# Side-chain swaps in a minibinder against HypA

The target was HypA, a nickel metallochaperone for hydrogenase maturation, from a Chloroflexota bacterium.

Target sequence: MHEVALAQGILDVVLDVAGGREPRTVRVRAGELQSVTQDSLQFCFEMVAQDTPAAATRLEVEIIPGDALLIDAIELDDGWHFRPDLVNDEVAT

Starting binder, 92 residues: MLRLERYFERLKALAERNPEFRTFFEKALRVMRKKISEFLETHPEDIEEVEELLRDFYEGFEEADENGVDEDAFDELISDFAEKFSELKRRN

Structure prediction before any mutation:
């Protein structure tokens, strides 16, 4: 199973973008072949994010075709940062 | 529920036998306890299904402990629980 690994990948990007700030929300697109849900991915994210600035960050997950996992945007205290970053190297266009 | 707390106590004891994963495992238990408590507040009738999931998680970890827990086994057990719990919540 891979939700913990995906959640760790998301966390690493989010912390890098936040630069020590507390992220509020992260928008993610997840390929249906990843077999994840909003709830299962949020569960694992909360676990890996314990004791980091992202401990209370919410994930908003959109299921898309394929096997990609993409971060679309990260909400910080100054608004949304719109920059898709790949967690698993596939980009939807 | 008191029956569920016994599983958490057993899991904590297993985590202590594996000090290299203890901290991360204890973080996982904290989230599991929180999410289960929130769910059962509104769906107390599902306690037996939740107990079954928690028992399966404990038995999986106990088996992995006998064979030497590694990061992949731990991640697999956690991910599996998260998926099954999510499915349970979706059905209710």
């Amino acid at each position: 199973m891979h939700e913990v690994a995906l959640a760790q990948g998301i966390l690493d990007v989010v912390l890098d973008v936040a630069g020590g700030r507390e992220p509020r929300t992260v928008r993610v697109r997840a390929g249906e072949l990843q077999s994840v849900t909003q709830d299962s991915l949020q569960f694992c994210f909360e676990m890996v994010a314990q004791d980091t600035p992202a401990a209370a960050t919410r994930l908003e997950v959109e299921i898309i075709p394929g096997d990609a996992l993409l971060i679309d945007a990260i909400e910080l205290d100054d608004g949304w940062h719109f920059r898709p970053d790949l967690v698993n190297d596939e980009v939807a266009t | 529920m008191l029956r569920l707390e016994r599983y958490f106590e057993r899991l904590k004891a297993l985590a202590e036998r594996n000090p290299e994963f203890r901290t991360f495992f204890e973080k996982a238990l904290r989230v599991m306890r929180k999410k289960i408590s929130e769910f059962l507040e509104t769906h107390p009738e599902d306690i037996e299904e939740v107990e079954e999931l928690l028992r399966d998680f404990y038995e999986g970890f106990e088996e992995a402990d006998e064979n030497g827990v590694d990061e992949d086994a731990f991640d697999e057990l956690i991910s599996d629980f998260a998926e099954k719990f999510s499915e349970l919540k979706r059905r209710n």

The starting design lay against the target with its second and fourth helices. Binder Phe24, Ala28, Val31, Met32, Ile78, Phe81 and Ala82 covered a hydrophobic patch formed by target Val4, Phe43 and Met47. Around it, binder lysines paired with target Asp39 and Glu46, while the fourth helix also met the target's N-terminus. All structures and outcomes here came from a prediction model, and binding was never measured.

## 1. Serine 79 to methionine

Binder Ser79 touched target Met1 and Glu3 and hydrogen-bonded to the backbone of Glu3 and Val4. The swap reduced predicted binding. Methionine only rested against Glu3, and the pose shifted, pulling binder Asp75 and Ile78 off target Val4. The side chain was probably too long for this spot.

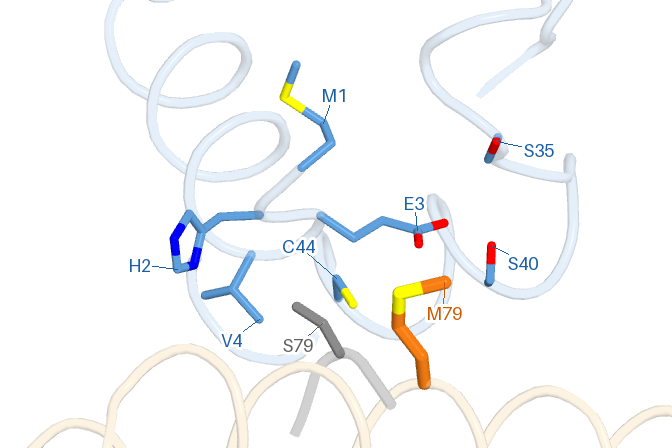
Serine 79 to methionine near target Met1, Glu3 and Val4, with the old side chain gray, the new one orange and target residues blue. The close-ups each come from a single predicted structure, whose polar contacts are dashed; some don't hold up in repeat predictions, and the text doesn't count them.

## 2. Lysine 35 to glutamine, serine 86 to aspartate

Binder Lys35 lay on target Phe43 and formed a salt bridge with Glu46; Ser86 hydrogen-bonded to target Thr37 and touched Asp39 and Ser40. By the model, this variant was less likely to bind. Gln35 traded the salt bridge for a hydrogen bond, and Asp86 put a negative charge beside target Asp39. Either could have hurt on this acidic surface.

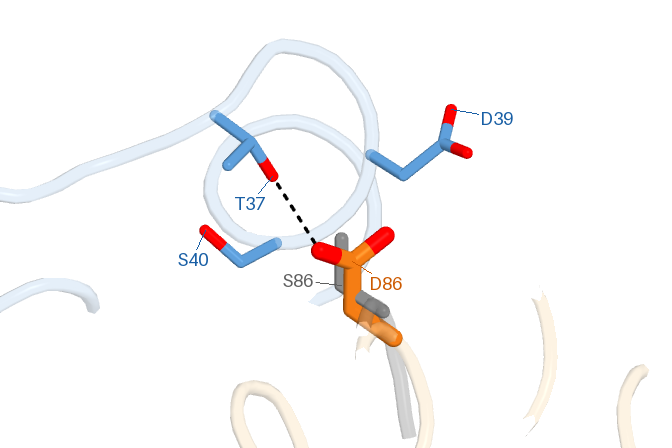
Serine 86 to aspartate, with target Thr37, Asp39 and Ser40.

## 3. Glutamate 83 to proline

Binder Glu83 packed against target Met1 and Glu3, close to the latter's like charge. Predicted binding fell. Proline hardly reached Glu3, and binder Ser79 lost its hold on that residue too. Lacking a backbone NH, proline may have disturbed the helix.

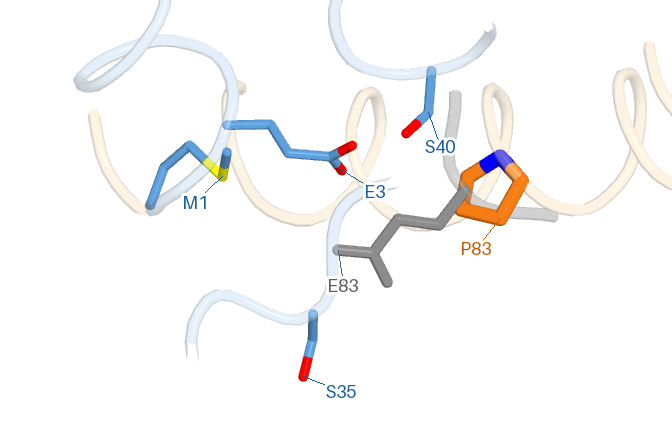
Glutamate 83 to proline, with target Met1 and Glu3.

## 4. Aspartate 70 to threonine, glutamate 83 to asparagine

Binder Asp70 sat in a loop with no lasting target contact, while Glu83 faced target Met1 and Glu3. Predicted binding improved, and this variant became the working design.

Thr70 made no steady contact either, but Asn83 hydrogen-bonded to target Glu3 and Ser40. Binder Asp75 also gained bonds to the backbone of target Glu3 and Val4, although Phe24 loosened from the hydrophobic patch. Relieving the charge repulsion was a plausible cause, but neither swap was tested alone.

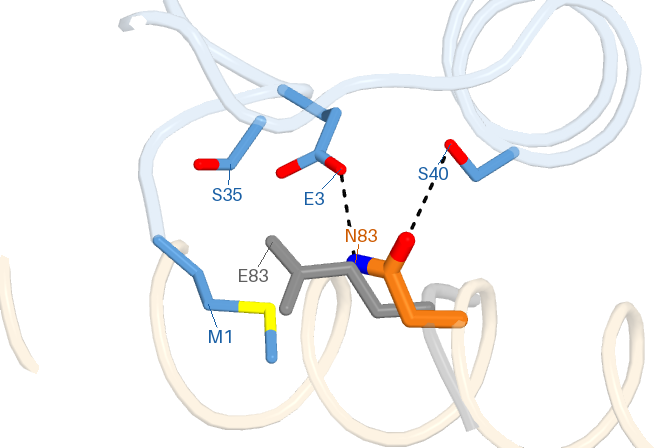
Glutamate 83 to asparagine, with target Met1, Glu3 and Ser40.

## 5. Aspartate 75 to glutamate, alanine 82 to methionine

Binder Asp75 touched target His2 and Val4 and hydrogen-bonded to the backbone from Glu3 to Ala5; Ala82 sat against target Ser40 and Phe43. The model rated this variant far less likely to bind. The pose moved, leaving Glu75 on target Met1 without those backbone bonds and Met82 on Phe43 alone. Both positions may have been too tight for longer side chains.

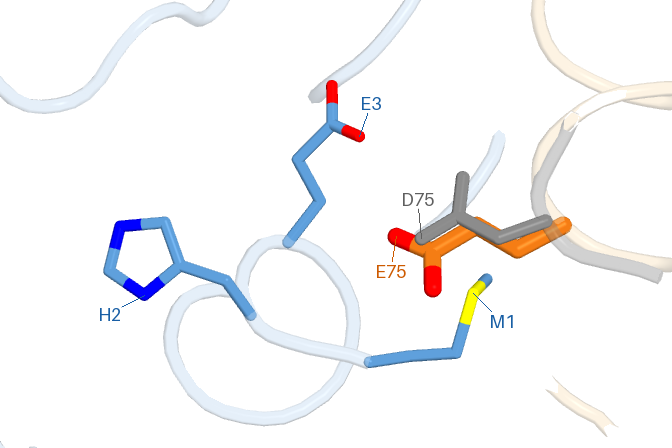
Aspartate 75 to glutamate, with the old binder laid onto the new pose beside target Met1, His2 and Glu3.

## 6. Aspartate 75 to asparagine

Binder Asp75, bonded to the backbone at the start of the target's first helix, was now changed alone. Predicted binding was reduced. Asn75 bonded to the backbone of target Met1 instead, and binder Ser79 and Asn83 lost their packing on Met1. In these surroundings, the amide apparently could not hold the helix end as the carboxylate had.

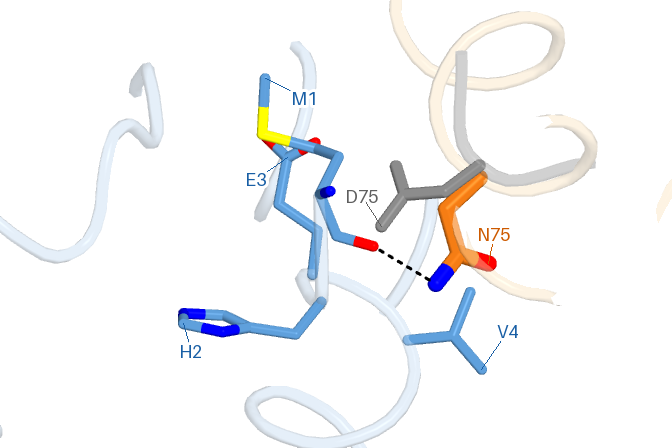
Aspartate 75 to asparagine, with the old binder laid onto the new pose beside target Met1 to Val4.

## 7. Lysine 27 to methionine, alanine 82 to glycine

Binder Lys27 lay against target Gln50 and bonded to its backbone, while Ala82 touched target Ser40 and Phe43. Predicted binding dropped sharply. The model could not place the binder with confidence, so no new contacts could be read. Losing the lysine's bond or putting flexible glycine in the helix might each have contributed.

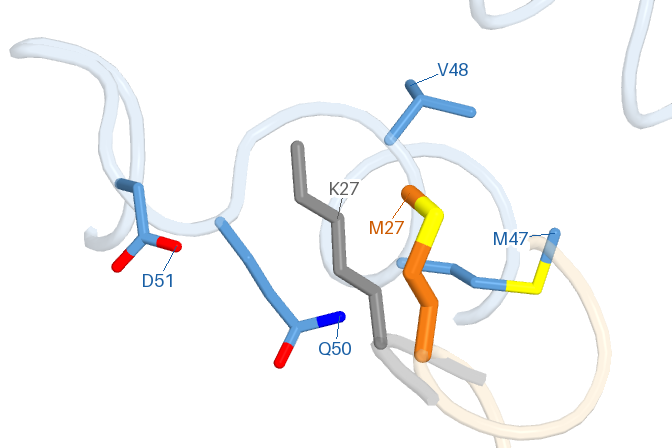
Lysine 27 to methionine, with target Met47, Gln50 and Asp51.

## 8. Glutamate 71 to alanine

Binder Glu71, in the fourth helix, had no stable contact with the target. Predicted binding was essentially unchanged, and the swap was not kept. Alanine made no contact either, suggesting the position mattered little at this stage.

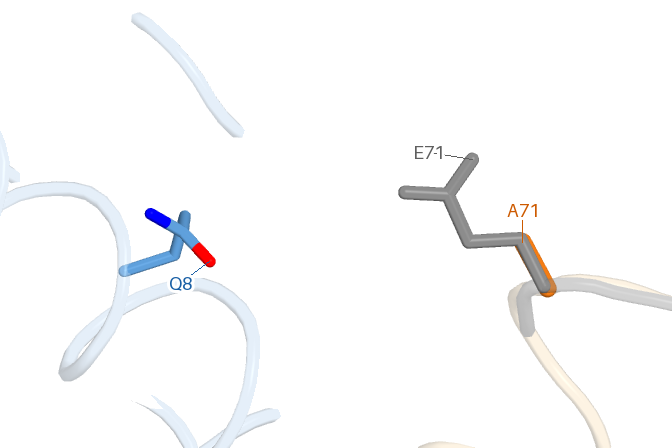
Glutamate 71 to alanine, with target Gln8.

## 9. Isoleucine 78 to leucine, asparagine 83 to glutamine

Binder Ile78 packed against target Val4 and Met47; Asn83 touched target Met1 and bonded to Glu3 and Ser40. The variant was about as likely to bind, by the model, so the working design stood. Leu78 kept the same partners, and Gln83 bonded to target Glu3 and the Ser35 backbone. Both swaps preserved the side chain's character, which probably explained the tolerance.

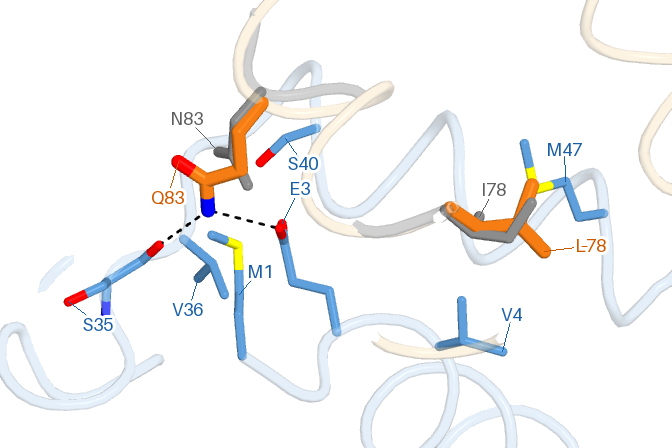
Isoleucine 78 to leucine and asparagine 83 to glutamine, with target Glu3, Val4, Ser35 and Met47.

## 10. Phenylalanine 24 to leucine, glutamate 45 to glutamine

Binder Phe24 by now only grazed target Gln8 and Met47, and Glu45 lay in a loop without steady target contact. The pair improved predicted binding and was carried forward. Leu24 settled onto target Met47, while Gln45 stayed off the interface. Leucine may have fitted the patch's edge better than the ring, though removing a negative charge could also have helped.

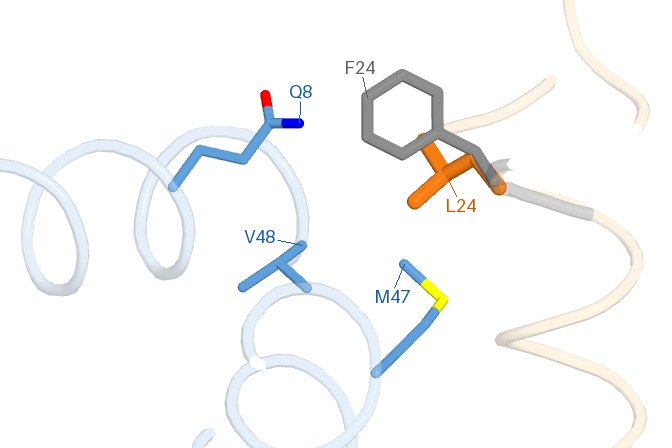
Phenylalanine 24 to leucine, with target Gln8, Met47 and Val48.

## 11. Arginine 6 to methionine, aspartate 75 to asparagine

Binder Arg6, in the first helix, had no regular target partner; Asp75 still bonded to the target backbone from Glu3 to Ala5. Predicted binding was greatly reduced. Asn75 merely touched target Val4, and binder Ser79 let go of Glu3. The lost backbone bonds echoed variant 6, but Met6 made no steady contact and its share was unclear.

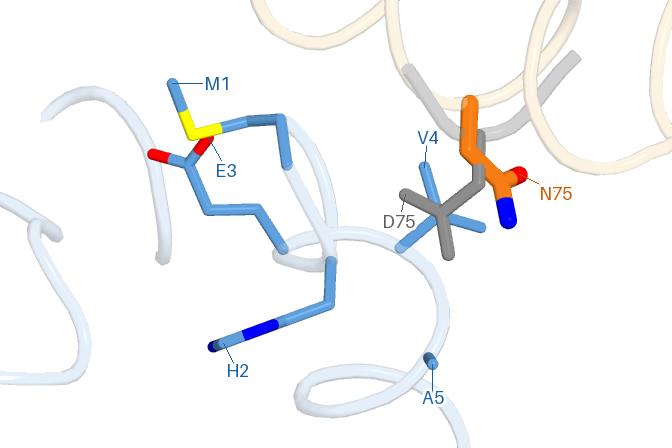
Aspartate 75 to asparagine, with target Met1 to Ala5.

## 12. Serine 79 to valine, serine 86 to glycine

Binder Ser79 touched target Met1 and hydrogen-bonded to Glu3; Ser86 bonded to target Thr37 and touched Asp39. The model found this variant more likely to bind, making it the working design.

Val79 packed against target Glu3 and Ser40, while Gly86 barely reached Asp39. Binder Phe21 and Glu71 picked up target Met1, and Asp75 and Ile78 came off Val4. A compact side chain at 79 and extra room at 86 may have let the helix reseat, but their effects were not separated.

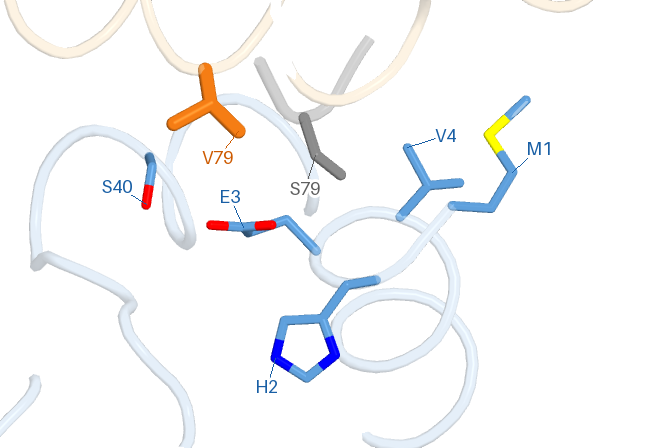
Serine 79 to valine, with target Met1, Glu3 and Ser40.

## 13. Lysine 34 to glutamate, valine 79 to isoleucine

Binder Lys34 only brushed target Glu46, and Val79 rested on target Glu3 and Ser40. Predicted binding declined. Ile79 kept the same partners, but binder Asp75 lost its bonds to the backbone of target Glu3 and Val4. The extra bulk may have pushed it away. Glu34 made no lasting contact, though its charge could also have been unwelcome near target Glu46.

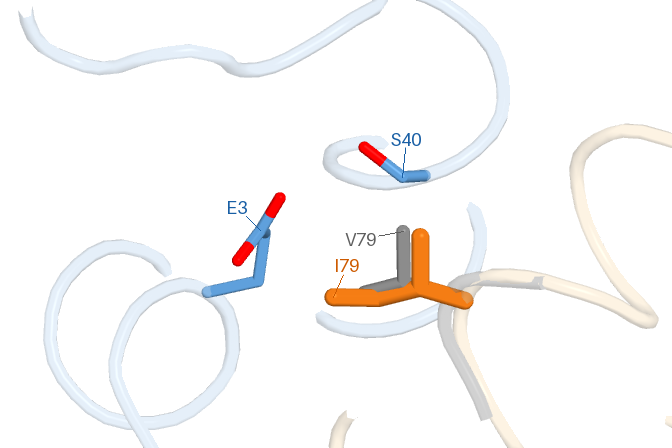
Valine 79 to isoleucine, with target Glu3 and Ser40.

## 14. Valine 31 to leucine

Binder Val31, in the second helix, packed against target Phe43, Glu46 and Met47. The swap left predicted binding much the same and was not adopted. Leucine met the same residues, so the site seemed to accept a somewhat larger hydrophobic group.

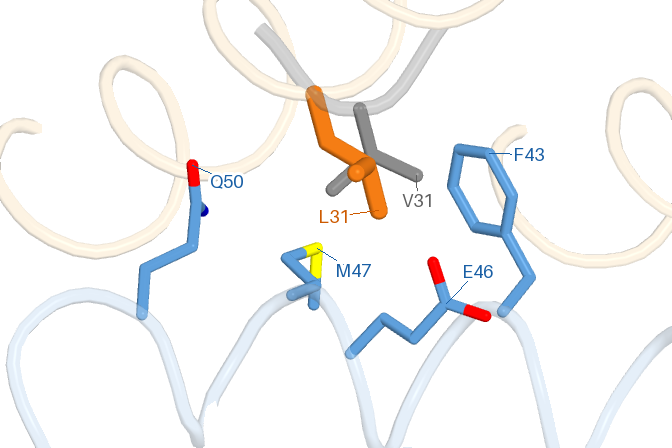
Valine 31 to leucine, with target Phe43, Glu46 and Met47.

## 15. Alanine 82 to threonine, glycine 86 to alanine

Binder Ala82 sat on target Phe43, and Gly86 scarcely touched target Asp39. By the model, binding became far less likely. Thr82 still met Phe43 and Ala86 packed against Asp39, but binder Phe81 lost Phe43. Added bulk at either position may have propped the helix away from the target.

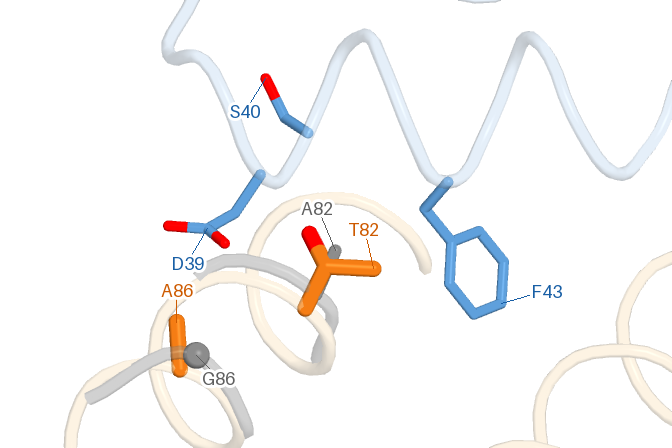
Alanine 82 to threonine and glycine 86 to alanine, with target Asp39, Ser40 and Phe43.

## 16. Aspartate 75 to asparagine

Binder Asp75 now touched target Met1 and bonded to the backbone from His2 to Val4, with its charge close to Glu3. Predicted binding improved, and the swap joined the working design.

Asn75 kept those backbone bonds and added a hydrogen bond to target Glu3 in place of the repulsion. In variants 6 and 11, asparagine had lost the backbone grip. The rearrangement that came with Val79 and Gly86 probably positioned it to hold on.

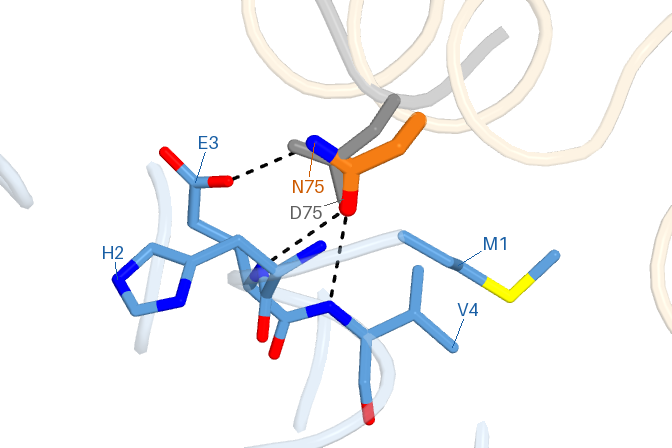
Aspartate 75 to asparagine, with target Met1, His2, Glu3 and Val4.

## 17. Valine 31 to serine, arginine 90 to lysine

Binder Val31 touched target Phe43, Glu46, Met47 and Gln50, while Arg90 formed a salt bridge with target Asp39. The variant was less likely to bind, according to the model. Lys90 preserved the bridge. Ser31 kept Phe43 and bonded to Gln50 but gave up Glu46 and Met47, making lost packing the likelier cause.

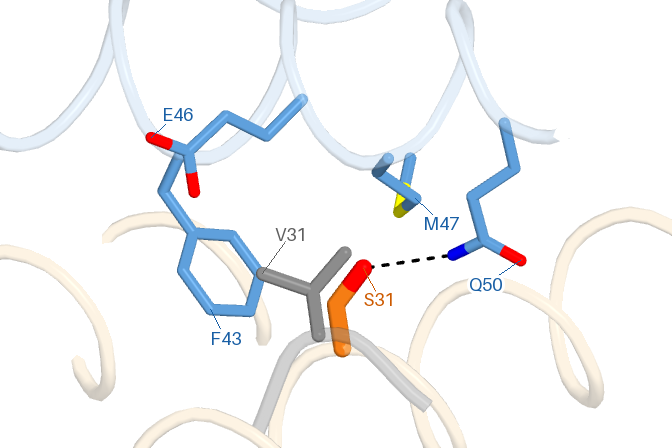
Valine 31 to serine, with target Phe43, Glu46, Met47 and Gln50.

## The best design and what the target favors

Variant 16 was the best overall, with a confidently modelled interface and far better predicted binding than the start. It carried Leu24, Gln45, Thr70, Asn75, Val79, Asn83 and Gly86.

Final sequence: MLRLERYFERLKALAERNPEFRTLFEKALRVMRKKISEFLETHPQDIEEVEELLRDFYEGFEEADENGVTEDAFNELIVDFANKFGELKRRN

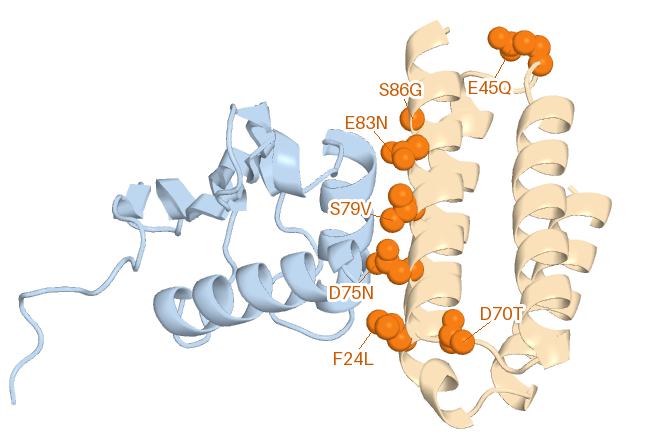
The final complex, with the target pale blue, the binder pale orange and side chains that differ from the start as orange spheres.

The predictions favored hydrophobic cover over target Phe43 and Met47, supplied by binder Leu24, Ala28, Val31, Met32, Ile78, Phe81 and Ala82. Leucine was tolerated at 31 and 78. Every variant that replaced Ala82 fared far worse, although each included a second swap.

At the target's N-terminus, the model favored a short polar side chain at binder position 75 that bonded to the exposed backbone. Aspartate served with serines at 79 and 86, and asparagine did better only once Val79 and Gly86 were present. Nearby, the best designs had a compact residue at 79 and a neutral amide at 83.

At the rim, the favored design paired binder Lys34 and Lys35 with target Glu46, Arg30 with Asp51, and Arg90 with Asp39, while Lys27 held Gln50. The predictions argued against new negative charges near these acidic residues, proline at 83, a small polar residue at 31, and extra bulk at 75, 79, 82 or 86.